# Side-chain swaps in a nanobody against a ModE family regulator

The target is a bacterial ModE family transcriptional regulator.

Target sequence: MEIRFKIWVENDGVTLFGHGVEELLKGIDECRSLFAAAKKLKMSYRAAWGKIKDAEKRTGMQLVVTNGRKGMHLTENAQRIIMEFAKLENNVNELLHNCSNSLPIQDRESLQNTSATRPAPQTLEHSRLHMPHRAYA

Starting nanobody, numbered sequentially along the chain: QVQLQESGGGLVQAGGSLRLSCAASGNRRGFRILGWYRQAPGKEREFVAAIFSESIAAYADSVKGRFTISRDNAKNTVYLQMNSLKPEDTAVYYCASLNTGYWGQGTQVTVSS

Modelled complex:
């Protein structure tokens, strides 16, 4: 069982920055191109451009720059935002992992999906989670 | 999928230095922020440092000024230079690809008084 979430920042009920802008910025960093990033995320160029410019207007920060032949890249502010979101999301995932182990909902046996390899981890052997869902014989 | 392998841990006297390495391998699946977490016995795993690209880094307050994270994209390797080590830095140090669920196996760092 897996608990999922999304995080976004609001001011007075208006989204300033969220998952959609984050994914687009990550795509720009990988592709050096807004067009290619938009295509990868299955959105139109116009929608992607609008989303970036709206985020820049709402936050008051420049998020992307174009450097001639080097293409488009993230500003330092955009890189910092991505870093803080990643840290926050990573911490929340760790918390939700611990909570799902405590939920009174028992994952009914893997008669249909047994062959697991992941254990129930602590931090040291958290990578050892492989014992549990592949290895439950 | 990403595989992470730490190295460079060991025993060091207080005030000493260590350099940890984390080699990342596997398919590049979107965007990677690489970092270090640590866990002391009986404590929760805590953030130490992370790096995006080669220039943007974040640090826990407890290690600022003493630890430096750096990245060699050609080798796909992240380093943690740990200076002025204290007994409180004793922990297992884990390399992580943030928000992807991929963690290394950990490397022990022990700082003796």
């Amino acid at each position: 069982m897996e608990i999922r979430f999304k995080i976004w920042v609001e001011n007075d009920g208006v989204t300033l920055f969220g998952h959609g802008v984050e994914e687009l910025l990550k795509g720009i960093d990988e592709c050096r191109s807004l067009f290619a990033a938009a295509k990868k995320l299955k959105m139109s160029y116009r929608a992607a451009w609008g989303k970036i410019k709206d985020a820049e207007k709402r936050t008051g920060m420049q998020l992307v720059v174009t450097n001639g032949r080097k293409g488009m890249h993230l500003t330092e502010n955009a890189q910092r935002i991505i870093m803080e979101f990643a840290k926050l999301e990573n911490n929340v995932n760790e918390l939700l992992h611990n909570c799902s182990n405590s939920l009174p909902i028992q994952d009914r046996e893997s008669l249909q999906n047994t062959s697991a390899t992941r254990p129930a981890p602590q931090t040291l052997e958290h990578s050892r989670l492989h014992m549990p869902h592949r290895a439950y014989a | 999928q990403v595989q992470l392998q730490e190295s460079g841990g060991g025993l060091v006297q207080a005030g000493g230095s260590l350099r940890l390495s984390c080699a990342a391998s596997g398919n590049r699946r979107g965007f990677r922020i690489l970092g270090w977490y640590r866990q002391a016995p009986g404590k929760e795993r805590e953030f130490v440092a992370a790096i995006f690209s080669e220039s943007i880094a974040a640090y826990a307050d407890s290690v600022k000024g003493r630890f430096t994270i750096s990245r060699d994209n050609a080798k796909n390797t992240v380093y943690l230079q740990m200076n002025s080590l204290k007994p409180e830095d004793t922990a297992v140090y884990y390399c992580a690809s943030l928000n992807t669920g991929y963690w290394g196996q950990g490397t022990q760092v022990t700082v003796s008084s």

Every structure here, and every gain, loss or lack of change in binding, is computed rather than measured.

## N99->L

Q: Binder N99, in CDR3, hydrogen-bonds to target E89 and, through its backbone, to N90. After N99->L, does the nanobody bind more or less avidly?

A: More avidly, by prediction, and this variant becomes the baseline. The binder shifts, L99 grazes target K26, I82 and A86, and binder L98 takes over the backbone bond to N90. The gain may owe more to repositioning than to leucine's light contacts.

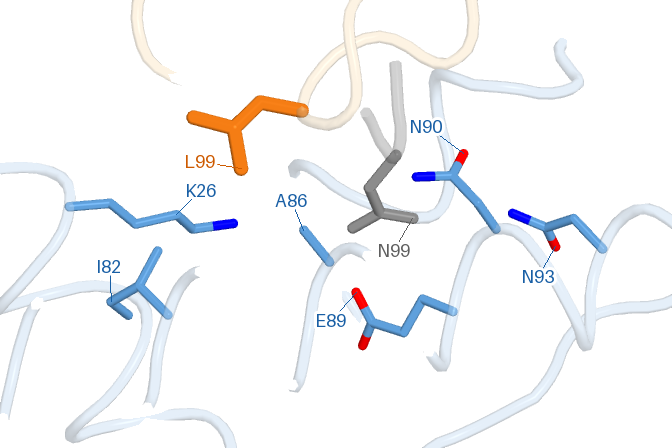
N99->L (old side chain gray, new orange) with target K26, I82, A86, E89 and N90 in blue. These views use one predicted model apiece and draw its polar contacts as dashes; the text counts only contacts that most of the models share.

## R32->K

Q: Binder R32, in CDR1, forms a salt bridge with target D29 but lies near the target's own R32. Is binding up, down or flat after R32->K?

A: Sharply down, as modelled. No reliable pose emerges, so contacts cannot explain why a swap that preserves charge costs so much here.

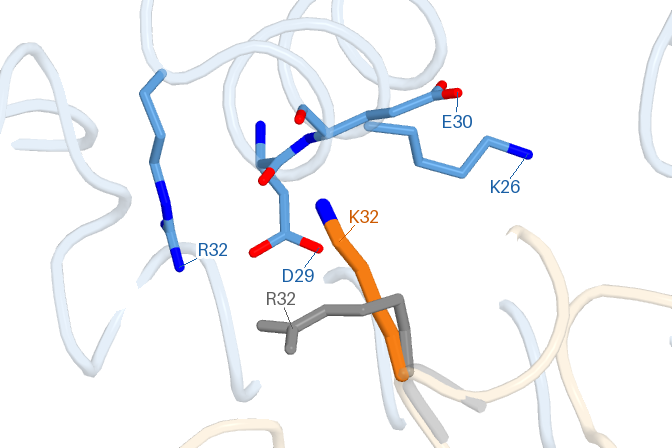
R32->K, overlaid on the baseline pose, with target K26, D29, E30 and R32.

## F52->L/G101->L

Q: Binder F52, in CDR2, rests against target D29, Q79 and I82, while G101, in CDR3, grazes target N90. What is the verdict on F52->L/G101->L?

A: Strongly detrimental in the prediction, with no dependable pose. Losing the aromatic ring may be responsible, but neither swap is tested alone.

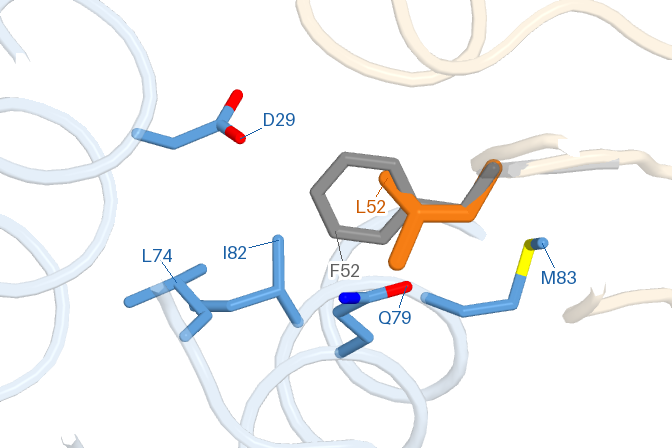
F52->L, overlaid on the baseline pose, with target D29, L74, Q79 and I82.

## R29->W/A50->W

Q: Binder R29, in CDR1, sits near the like-charged target K26, and A50, in CDR2, touches target M83. Does R29->W/A50->W reduce affinity?

A: Yes, predicted affinity falls steeply, and the binder's placement is uncertain. Tryptophan may be too bulky at position 50, though either swap could be at fault.

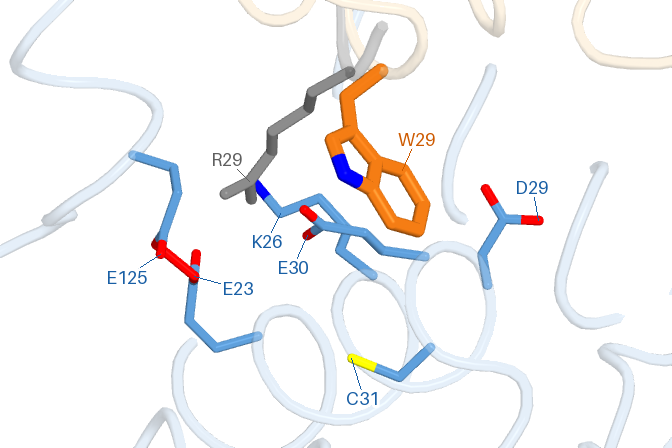
R29->W, overlaid on the baseline pose, with target K26, D29 and E30.

## A50->V/F52->T

Q: Binder A50 meets target M83, and F52 meets target D29, Q79 and I82. Can A50->V/F52->T be regarded as beneficial?

A: No, it is predicted to be roughly neutral and is not kept. V50 still touches M83, while T52 joins it there and hydrogen-bonds to Q79. In the shifted pose, binder E54 pairs with target R32. New polar contacts may offset the missing ring.

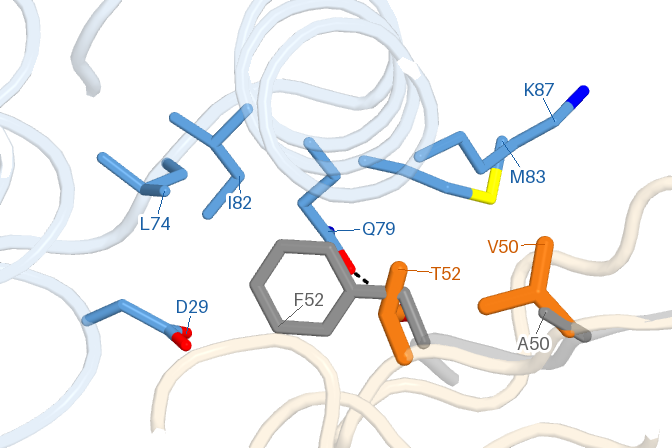
A50->V/F52->T with target D29, Q79, I82 and M83.

## I56->R

Q: Binder I56, in CDR2, lies against E76, Q79 and R80 on a target helix. After I56->R, does the nanobody bind more or less avidly?

A: Far less avidly, by prediction, and no trustworthy pose is found. A positive charge beside target R80 may be unwelcome, despite the nearby E76.

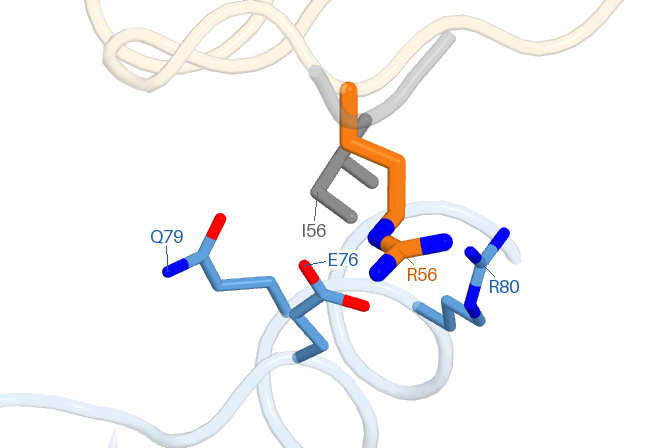
I56->R, overlaid on the baseline pose, with target E76, Q79 and R80.

## I56->Y/G101->L

Q: Binder I56 contacts target E76, Q79 and R80, while G101 scarcely reaches target N90. Is binding up, down or flat after I56->Y/G101->L?

A: Up, as modelled, and both swaps enter the baseline. Y56 keeps those neighbors, adding target M83 and a backbone hydrogen bond to Q79. L101 lies across target E89, N90 and N93. Both larger side chains cover more helical surface, so either could supply the gain.

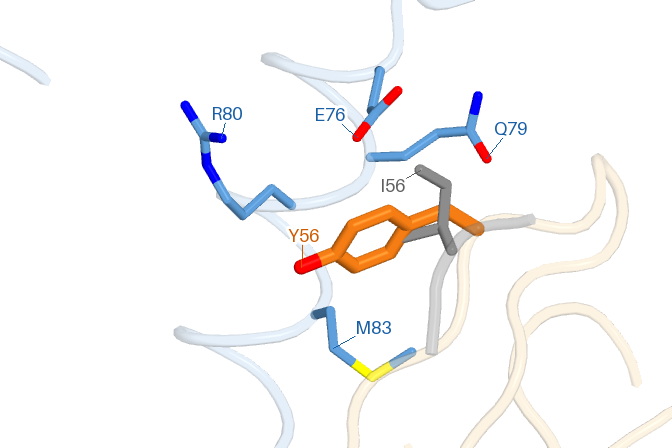
I56->Y with target E76, Q79, R80 and M83.

## R32->S/F52->L

Q: Binder R32 holds target D29 through a salt bridge and a hydrogen bond, and F52 covers target D29, L74, Q79 and I82. What is the verdict on R32->S/F52->L?

A: Detrimental to predicted binding. S32 makes no lasting contact, and L52 retains only Q79. New packing by binder F31 and L99 apparently cannot make up for the shorter side chains.

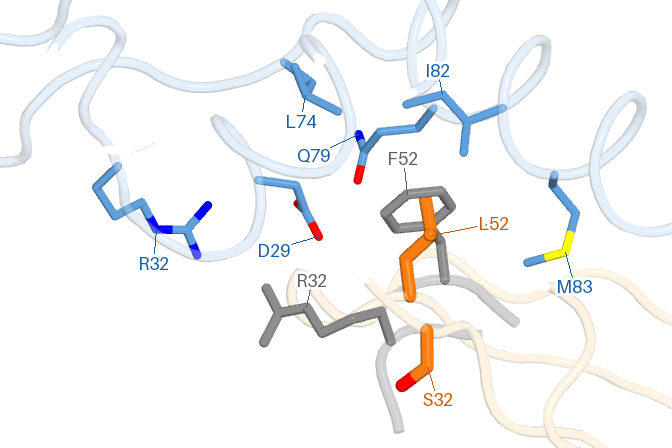
R32->S/F52->L with target D29, R32, L74, Q79 and I82.

## A58->F/L101->N

Q: Binder A58, in CDR2, touches target M83, and L101 spans target E89, N90 and N93. Does A58->F/L101->N reduce affinity?

A: Yes, computed affinity drops greatly. F58 reaches target Q79, R80 and M83, but binder Y56 loses R80, M83 and its bond to Q79. N101 only brushes N90. Competition between the rings and loss of leucine's packing may both matter.

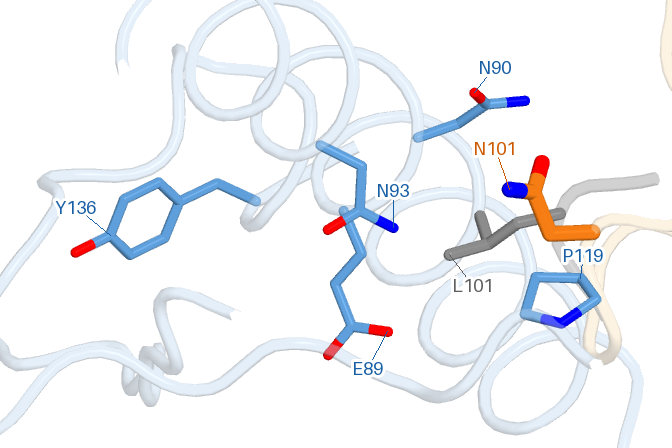
L101->N with target E89, N90 and N93.

## F52->G/S53->N/Y56->I/L101->N

Q: Binder F52 and Y56 flank target Q79, S53 hydrogen-bonds to target D29, and L101 covers target E89, N90 and N93. Can F52->G/S53->N/Y56->I/L101->N be regarded as beneficial?

A: No, it is predicted to be highly detrimental. The binder adopts a different pose, with I56 against target E76, R80 and M83, while G52, N53 and N101 make only glancing contacts. Several anchors probably disappear together.

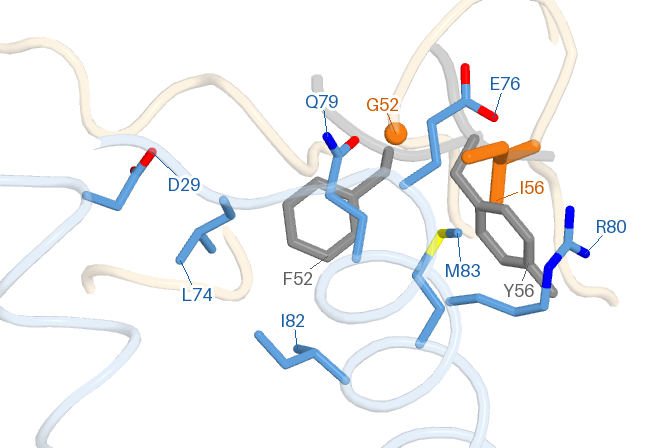
F52->G/Y56->I with target D29, E76, Q79, R80 and M83.

## R32->K/A58->E/L99->D/T100->N

Q: Binder R32 pairs with target D29, and A58 touches target M83. In CDR3, L99 skims target K26, I82 and A86, and T100 skims target Y136. After R32->K/A58->E/L99->D/T100->N, does the nanobody bind more or less avidly?

A: More avidly, by prediction, and all four swaps join the baseline. K32 lies against target K26 and pairs with E30, without the former repulsion from target R32. E58 keeps M83 and forms a salt bridge with target K87, despite nearby E84. D99 and N100 make little or no contact.

Better charge matching is a plausible reason, though no swap is isolated. R32->K fares badly alone in the earlier baseline, so its effect seems to depend on context.

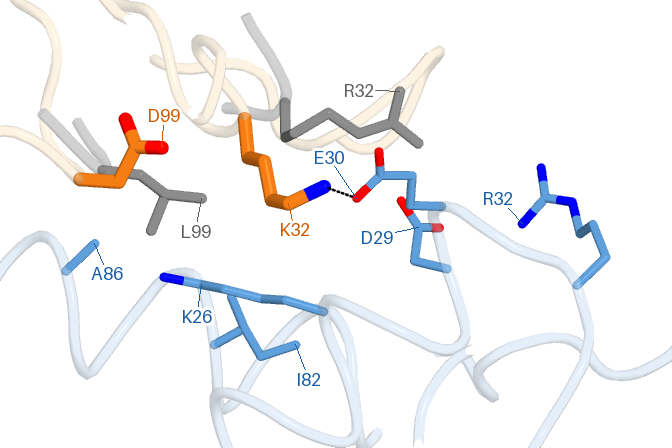
R32->K/L99->D with target K26, D29, E30 and R32.

## Y56->I/L101->N

Q: Binder Y56 now rests on target Q79, R80 and M83, and L101 on target F5, E89, N90 and N93. Is binding up, down or flat after Y56->I/L101->N?

A: Far down, as modelled. I56 keeps only Q79, and N101 hydrogen-bonds to N90 and N93. Binder K32 also switches from target E30 to D29. The new hydrogen bonds seem a poor exchange for the packing lost at both sites.

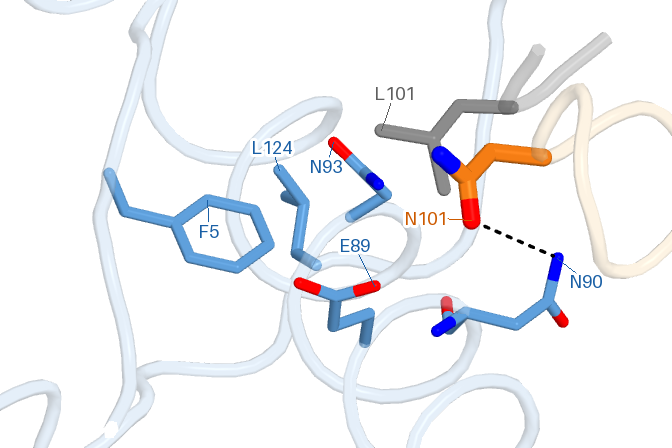
L101->N with target F5, E89, N90 and N93.

## F52->G/L101->I

Q: Binder F52 contacts target D29, L74, Q79 and I82, while L101 contacts target F5, E89, N90 and N93. What is the verdict on F52->G/L101->I?

A: Severely detrimental in the prediction. G52 merely grazes target M83, I101 meets target N93 and E125, and binder L98 loses its hold on N90. Glycine probably leaves a gap, and isoleucine's branching near the backbone may fit less well than leucine's shape.

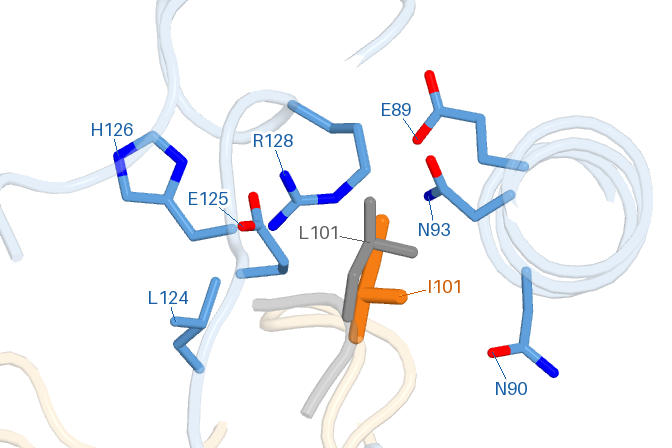
L101->I with target E89, N90, N93 and E125.

## I51->V/S53->H

Q: In CDR2, binder I51 lightly touches target M83, and S53 hydrogen-bonds to target D29. Does I51->V/S53->H reduce affinity?

A: Yes, expected affinity falls. V51 keeps the faint contact, but H53 only brushes D29. The lost hydrogen bond is the likelier cause, since serine's small hydroxyl suits a carboxylate, though the swaps are not separated.

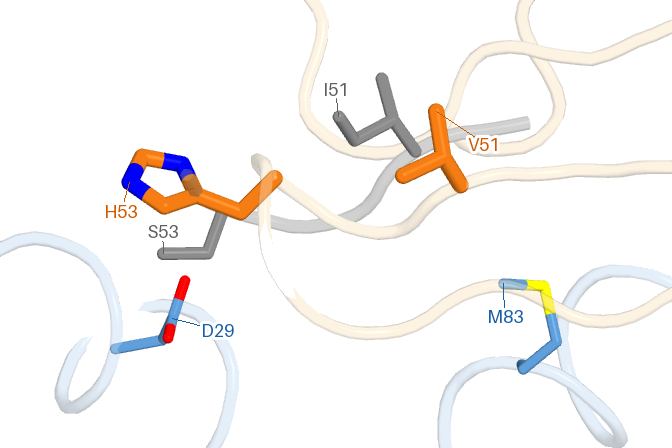
I51->V/S53->H with target D29 and M83.

## L101->T

Q: Binder L101 nestles against target F5, E89, N90 and N93. Can L101->T be regarded as beneficial?

A: No, it is predicted to be very detrimental. T101 has no stable contact, and the shifted binder loses its R45 salt bridge to target E94 and its L98 backbone bond to N90. This lone swap suggests that leucine's nonpolar reach also steadies neighboring contacts.

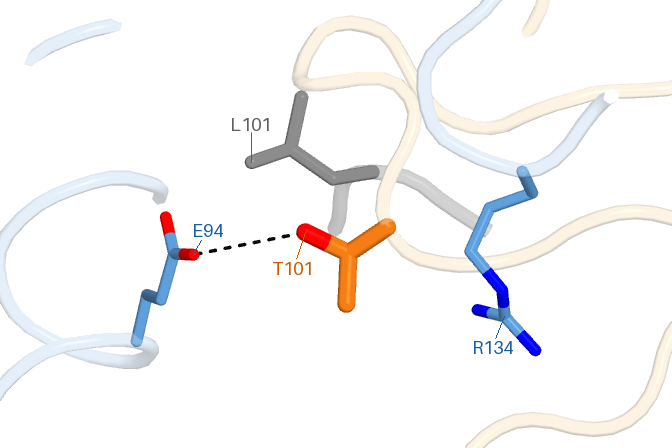
L101->T, with the baseline binder overlaid on the new pose, and target E94 and R134.

## K32->G/S53->L/L101->F/Y102->G

Q: Binder K32 engages target K26 and E30, and S53 bonds to target D29. In CDR3, L101 covers the patch around target N90, and Y102 touches target P121. After K32->G/S53->L/L101->F/Y102->G, does the nanobody bind more or less avidly?

A: Less avidly, by prediction. G32 and G102 lose steady contact, and L53 touches D29 without a hydrogen bond. F101 keeps leucine's partners, so the cost probably lies with the other swaps. A new salt bridge from binder D99 to target K26 does not appear to compensate.

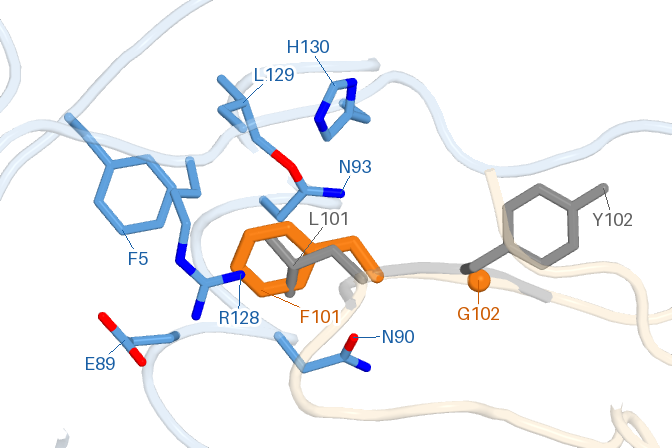
L101->F/Y102->G with target F5, E89, N90 and N93.

## What this target wants

The best design is R32->K/I56->Y/A58->E/N99->D/T100->N/G101->L. It is predicted to bind far better than the starting nanobody, with a confidently modelled interface.

Final sequence: QVQLQESGGGLVQAGGSLRLSCAASGNRRGFKILGWYRQAPGKEREFVAAIFSESYAEYADSVKGRFTISRDNAKNTVYLQMNSLKPEDTAVYYCASLDNLYWGQGTQVTVSS

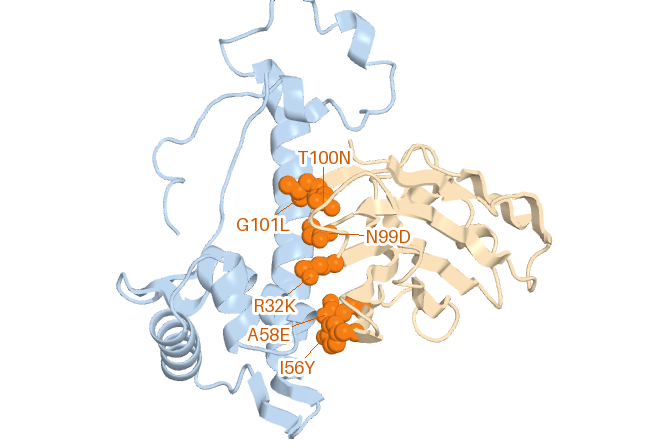
The final complex, with the target pale blue, the binder pale orange and side chains that differ from the start as orange spheres.

The predictions favor broad packing along the target's helical surface. Binder position 101 prefers leucine against target F5, E89, N90 and N93, and phenylalanine may also fit. Aromatic side chains suit position 52, against target D29, L74, Q79 and I82, and position 56, against target Q79, R80 and M83. Binder L98 and framework F47 add packing around target K87.

Around this core, the predictions favor matched polar partners: binder K32 with target E30, S53 with D29, E54 with R32, E58 with K87, and framework R45 with E94. None of these pairings is tested in isolation. Positions 99 and 100 end up making little direct contact.

The predictions disfavor short polar residues at 101 and arginine at 56. On the weaker evidence of combined swaps, they also disfavor glycine or leucine at 52, larger replacements for S53, and bulky rings at 50 or 58.